# Shaping a minibinder against a fungal profilin

A tryptophan sits on a strand at one side of this binding site, across a largely nonpolar surface from a helix rich in serine, threonine and leucine. The site belongs to profilin, an actin-binding protein, here from a fungus of the order Hypocreales. All structures and binding effects described below are computed, and none has been measured.

Target sequence: MSLVSTGHIAKGAIISAAGDSVWATSTDLQIKPEEMKAIAAIVNGDAAAKDKAFADGLFVGGERYVMARAEERSIYARSKRDGVAIAKTKQAIVIGLHGEAQVAGNASSTVESLADYLISQSY

Starting binder, 69 residues: DFMKNLSEREKELYKLYVDFLRKQKKKGKITSEELKNYAEFFYLLIVAVRNDKEFIEKEIKYFKEKLKQ

This is the structural model for those sequences.
Amino acid sequence: MSLVSTGHIAKGAIISAAGDSVWATSTDLQIKPEEMKAIAAIVNGDAAAKDKAFADGLFVGGERYVMARAEERSIYARSKRDGVAIAKTKQAIVIGLHGEAQVAGNASSTVESLADYLISQSY
Amino acid sequence: DFMKNLSEREKELYKLYVDFLRKQKKKGKITSEELKNYAEFFYLLIVAVRNDKEFIEKEIKYFKEKLKQ
Repeated sequence: MSLVSTGHIAKGAIISAAGDSVWATSTDLQIKPEEMKAIAAIVNGDAAAKDKAFADGLFVGGERYVMARAEERSIYARSKRDGVAIAKTKQAIVIGLHGEAQVAGNASSTVESLADYLISQSY
Repeated sequence: DFMKNLSEREKELYKLYVDFLRKQKKKGKITSEELKNYAEFFYLLIVAVRNDKEFIEKEIKYFKEKLKQ
């Protein structure tokens, strides 16, 4: 089993797949209930939620990110040199925020690898 | 100290995982920065699933086996 191959994440959270509870989060990250709902709707396949996020942005911890990708169970969005990578598992949604020192691909790869691991463990 | 928020079995698992990461770093498979990030995410994972004691014990057993060599 390998959780992650590469990447650098500054902050993170794991929330329920329904987007209604925080399972764990970094101490300096407070994801609001409405933000979790929007994230969950997108990764659960709500086309209107996805369209709205591409039009208006995705808000995480009160910060606005411009949508770059939303595919199946995954989201990537950016705010200048910062970014947020998100991946859904069976029971949870993994959220990772990176700063300007990291490459978007590394952050996404880290989040996707953890999501795959959780899925392999029925999470 | 973030470790004081973990139970004894949770601490055991975290320490085993960090030892596994150090082994991967020694093999050149990950950098020091990656080790720090993976350890931070694994801490969040332990907290997220802490009520699933069977999962915690299964992971302890798994990493003990991975570290036997």

The binder lays its second helix across the site, while its third helix meets target Tyr117, Gln121 and Tyr123. Each round makes one or more substitutions in the incumbent, the best binder so far, and is judged against it.

## The second and third helices

Round 1 introduces Tyr38Met/Leu44Arg, and predicted binding is far weaker. In the incumbent's second helix, Tyr38 rests against target Thr110, and Leu44 covers target Gly12, Ala24 and Thr25. The variant has no reliable placement. Burying a charge on those small strand residues is a plausible cause, but the two substitutions are not tested separately.

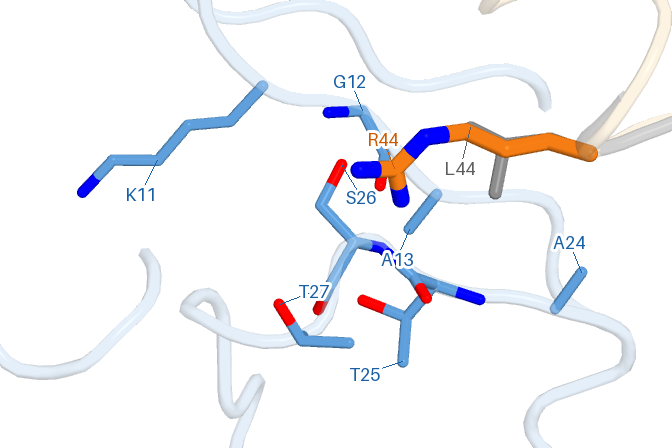
Leu44Arg, overlaid on the earlier pose near target Gly12, Ala24 and Thr25, with the old side chain gray, the new one orange and target residues blue. Here and below, any dashes link polar atoms that lie close in one sampled model; a bond that most other predictions lack is treated as absent in the text.

In round 2, Leu35Ala is predicted to be neutral. Neither side chain at this second-helix position keeps contact with profilin. Binder Tyr38 gains a hydrogen bond to target Ser113, without evident benefit, and the incumbent stays.

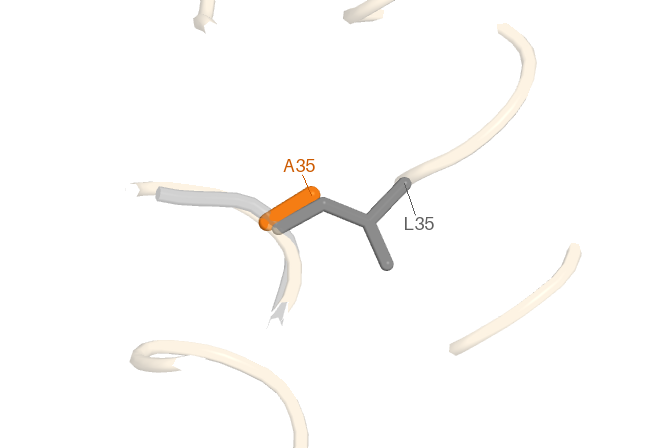
Leu35Ala, with the old binder overlaid on the new pose and no target residue near enough to show.

With Glu59Pro in round 3, the modelled interface deteriorates sharply. Glu59, in the third helix, hydrogen-bonds to target Tyr117, whereas the variant cannot be placed with confidence. Proline cannot make that bond and lacks the amide hydrogen a helix needs, so it may also distort the backbone.

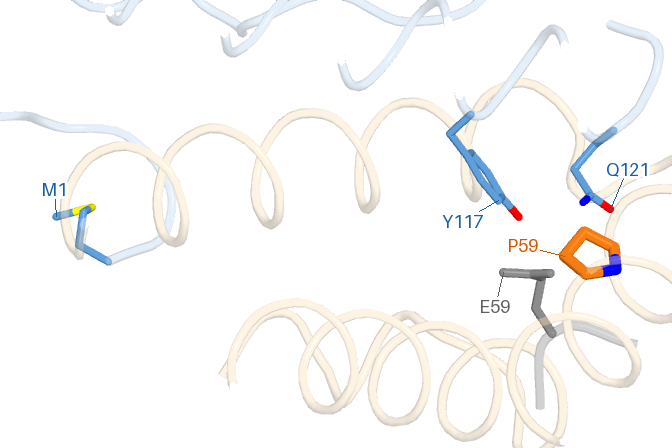
Glu59Pro beside target Tyr117 and Gln121.

## The tryptophan patch and the adjoining loop

Round 4 tries Ala48Lys, which is predicted to be strongly deleterious. Ala48, late in the second helix, fits its methyl group against target Ile14 and Trp23. With lysine, no dependable complex emerges, probably because this close, nonpolar spot offers neither room nor a partner for the charge.

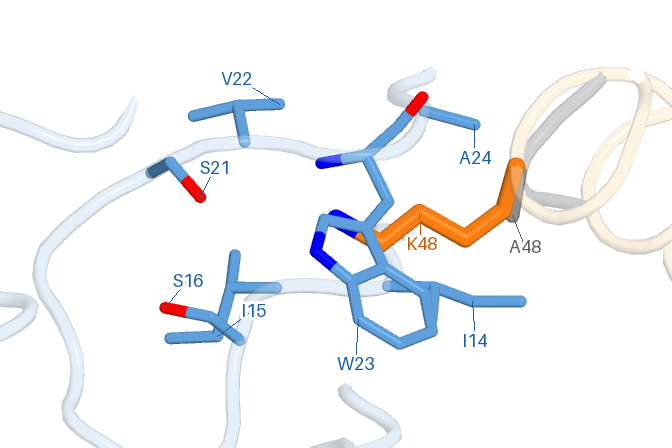
Ala48Lys, overlaid on the earlier pose near target Ile14, Trp23 and Ala24.

Lys29Leu/Ala48Lys, in round 5, also makes predicted binding much weaker. Binder Lys29 lies in a loop with no lasting target contact, and the pose is again uncertain. Since Ala48Lys does comparable harm alone, little can be learned about Leu29.

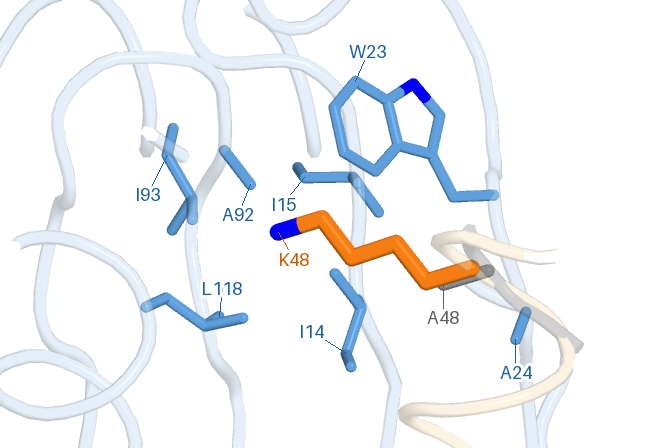
Ala48Lys from the double variant, overlaid on the earlier pose near target Ile14, Trp23 and Leu118.

Predicted binding is weaker with Asp52Asn in round 6. Asp52, in the loop after the second helix, hydrogen-bonds to target Tyr123. Asparagine keeps the size but removes the charge, and the placement becomes unreliable. It may be a poorer acceptor, or may support the loop less well.

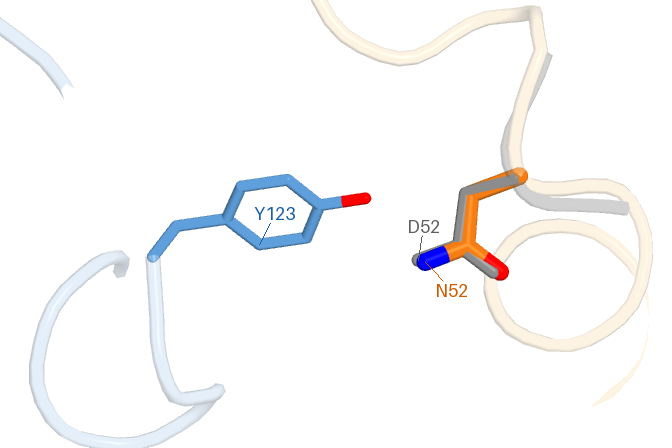
Asp52Asn, overlaid on the earlier pose beside target Tyr123.

## Along the second helix

In round 7, Glu40Asp improves the modelled interface. Glu40 has no steady partner on profilin, but in a shifted pose Asp40 lies against target Ile9 and Ala10 and hydrogen-bonds to the Ala10 backbone. The shorter side chain seems to hold its carboxylate at a suitable distance from this loop. The variant becomes the incumbent.

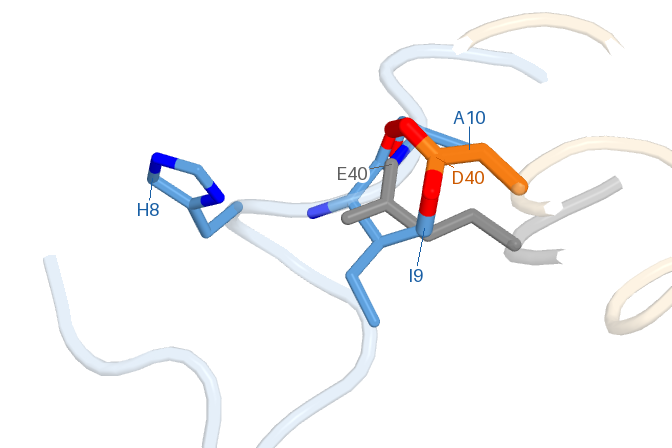
Glu40Asp beside target His8, Ile9 and Ala10.

Val47Glu, in round 8, is predicted to be deleterious. Val47 sits against target Ala24, while glutamate only grazes Ala24 and Trp23. Binder Asp40 loses its packing against target Ala10, and new contacts from binder Asn37, Phe41 and Leu45 do not compensate. A flexible, charged side chain appears ill suited to this nonpolar edge.

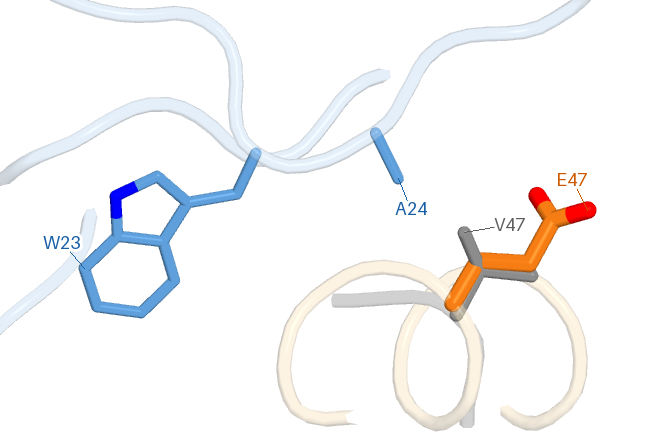
Val47Glu beside target Trp23 and Ala24.

Round 9 brings Val49Ile, and predicted binding is stronger. Both side chains touch target Tyr123, but isoleucine's extra carbon may fit the ring better. Binder Phe41, Phe42 and Leu44 gain contacts with target Ile9, Tyr117 and Ala13, respectively, while binder Asp40 loses packing against the target loop. The benefit may therefore come from a small reseating of the helix. Ile49 joins Asp40 in the incumbent.

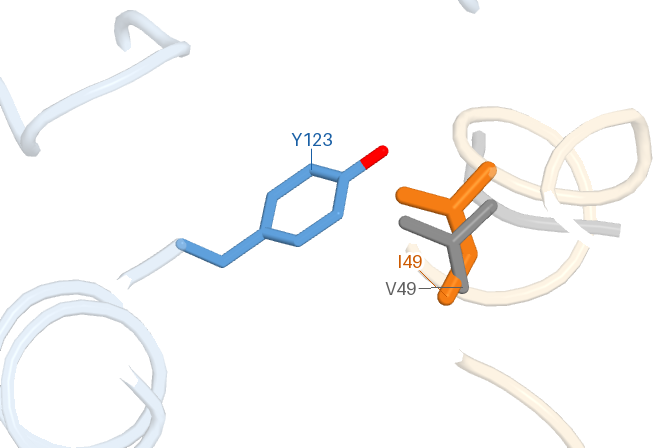
Val49Ile beside target Tyr123.

## The periphery

Lys36Tyr leaves predicted binding essentially unchanged in round 10. Unlike lysine, the tyrosine reaches target His8. Binder Asp40 also settles against target His8, Ile9 and Ala10, while binder Phe41 leaves Ile9. These exchanges at the rim seem to add little overall, and Lys36 is retained.

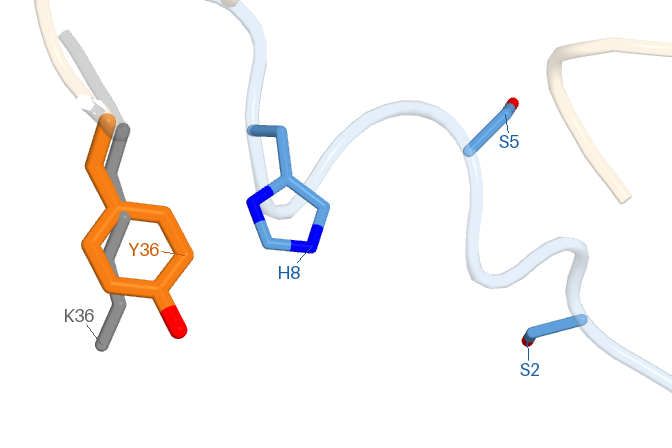
Lys36Tyr near target Ser2, Ser5 and His8.

Round 11 tests Val18Leu, also predicted to be neutral. Neither residue at this first-helix position engages the target consistently. A hydrogen bond appears between binder Lys58 and the backbone of target Gln121, but the incumbent is not displaced.

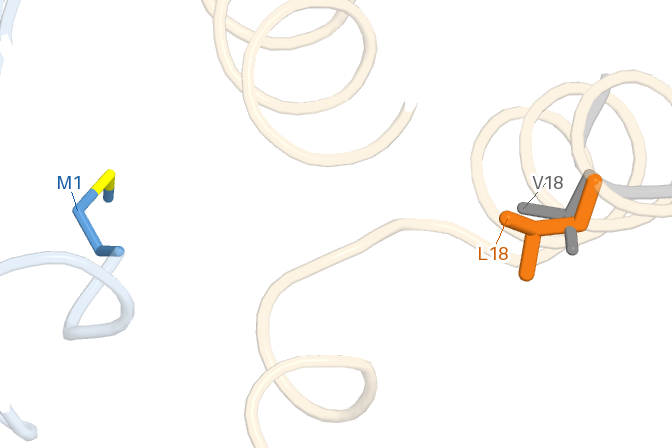
Val18Leu near target Met1.

## The face of the target helix

With Tyr38Lys/Glu59Gln in round 12, the modelled interface improves. Tyr38 lies against target Thr110 and Ser113; lysine keeps the Thr110 contact and hydrogen-bonds to Ser113. Glu59 bonds to target Tyr117 and touches Gln121, whereas Gln59 contacts and hydrogen-bonds to both, plausibly because an amide can donate as well as accept. Binder Tyr62 also reaches target Tyr117.

Meanwhile, binder Phe41 loses target Val94 and Leu114, and the bond from binder Asp52 to target Tyr123 disappears, suggesting that this bond alone may not explain round 6. Both substitutions are carried forward, and neither can be credited individually.

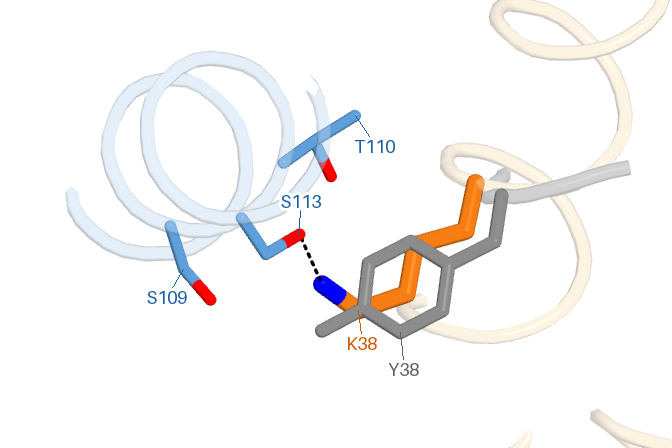
Tyr38Lys beside target Ser109, Thr110 and Ser113.

## The strand surface

Val47Thr/Ala48Arg, in round 13, is predicted to be highly deleterious. In the incumbent, Val47 touches target Val4 and Ala24, and Ala48 meets target Ile14 and Trp23. The pair adds a hydroxyl and a bulky cation to this nonpolar contact, and no convincing pose results.

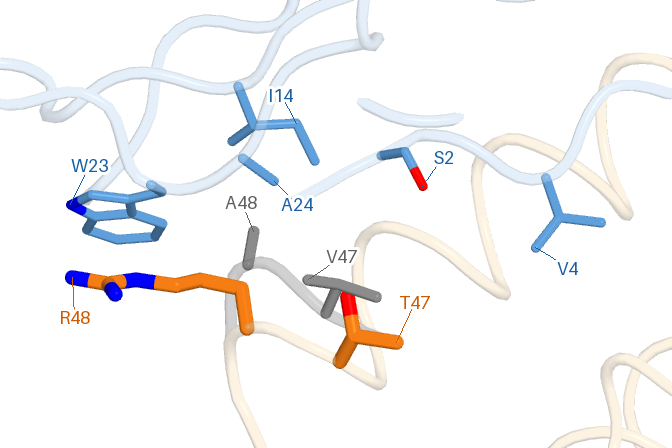
Val47Thr/Ala48Arg near target Val4, Ile14, Trp23 and Ala24.

Round 14 isolates Ala48Arg, and predicted binding is again far weaker, with the binder's position unresolved. Arginine thus suffices for the loss, leaving the effect of Thr47 unknown. As with lysine, a long, charged side chain apparently cannot fit against target Ile14 and Trp23, though size and charge are not distinguished.

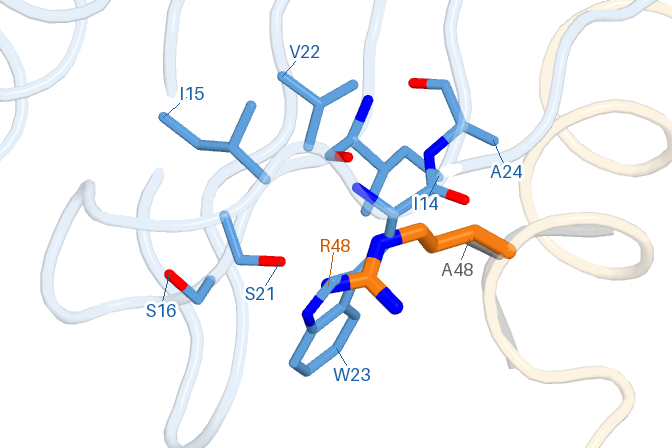
Ala48Arg, overlaid on the earlier pose near target Ile14, Trp23 and Ala24.

## Around target Tyr117 and Thr110

The modelled interface deteriorates greatly with Gln59Arg in round 15. Arginine keeps the hydrogen bond and packing with target Tyr117 but loses both with Gln121. Farther away, binder Asn37 and Lys38 let go of target Thr110. Binder Asp52 regains target Tyr123 and binder Phe55 reaches Tyr117, without making up the difference. The longer side chain may tilt the binder along the target helix.

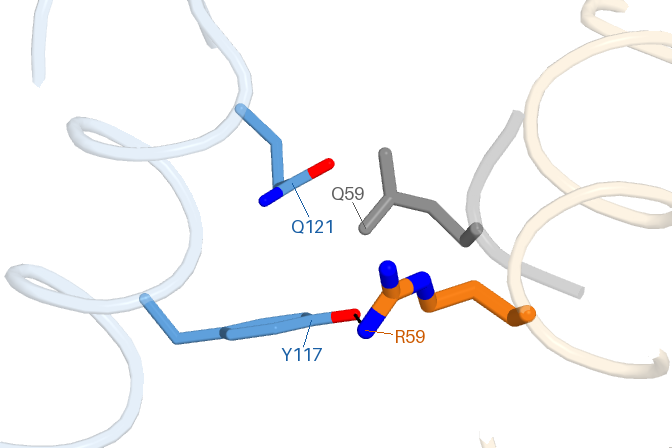
Gln59Arg beside target Tyr117 and Gln121.

In round 16, Asn37Tyr/Phe41Ala is predicted to be neutral. Asn37 hydrogen-bonds to target Thr110, while tyrosine lies against target Asn106 instead. Phe41 covers target Ala10, Gly12, Gly96 and Thr110, whereas alanine only brushes Ala10, Thr110 and Leu114. The contacts do not explain why removing the ring costs so little, although the tyrosine may compensate. The incumbent stands.

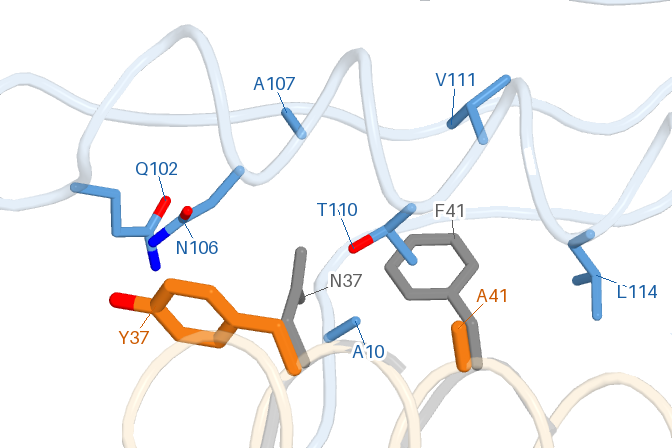
Asn37Tyr/Phe41Ala near target Ala10, Asn106, Thr110 and Leu114.

## What this profilin asks of a binder

The best design is the round 12 variant, carrying Tyr38Lys/Glu40Asp/Val49Ile/Glu59Gln. Its interface is confidently modelled, and its predicted binding is far stronger than that of the starting binder.

Final binder: DFMKNLSEREKELYKLYVDFLRKQKKKGKITSEELKNKADFFYLLIVAIRNDKEFIEKQIKYFKEKLKQ

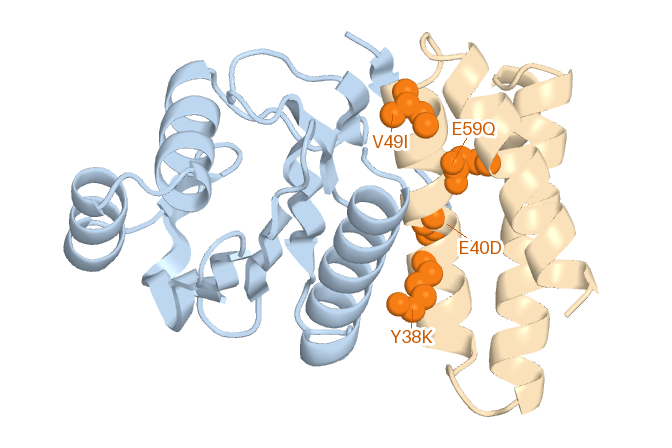
The final complex, with the target pale blue, the binder pale orange and side chains that differ from the start as orange spheres.

The predictions favor a nonpolar core on the binder's second helix: Leu44 and Val47 on the target strands, a small Ala48 against target Ile14 and Trp23, and isoleucine at 49 against target Tyr123. Binder Leu45 and Phe55 extend this surface to target Leu118, although neither is varied. Binder Phe41 lies in the core but is replaceable, at least alongside Tyr37.

Around that core, they favor polar side chains of suitable reach: aspartate at 40 for the target Ala10 backbone and, as a pair, lysine at 38 for target Ser113 with glutamine at 59 for target Tyr117 and Gln121. Aspartate is preferred to asparagine at 52, while the substitutions tried at 18, 35 and 36 matter little.

The choices to avoid, on these predictions, are lysine or arginine at 48, glutamate at 47, proline or arginine at 59, and probably arginine at 44.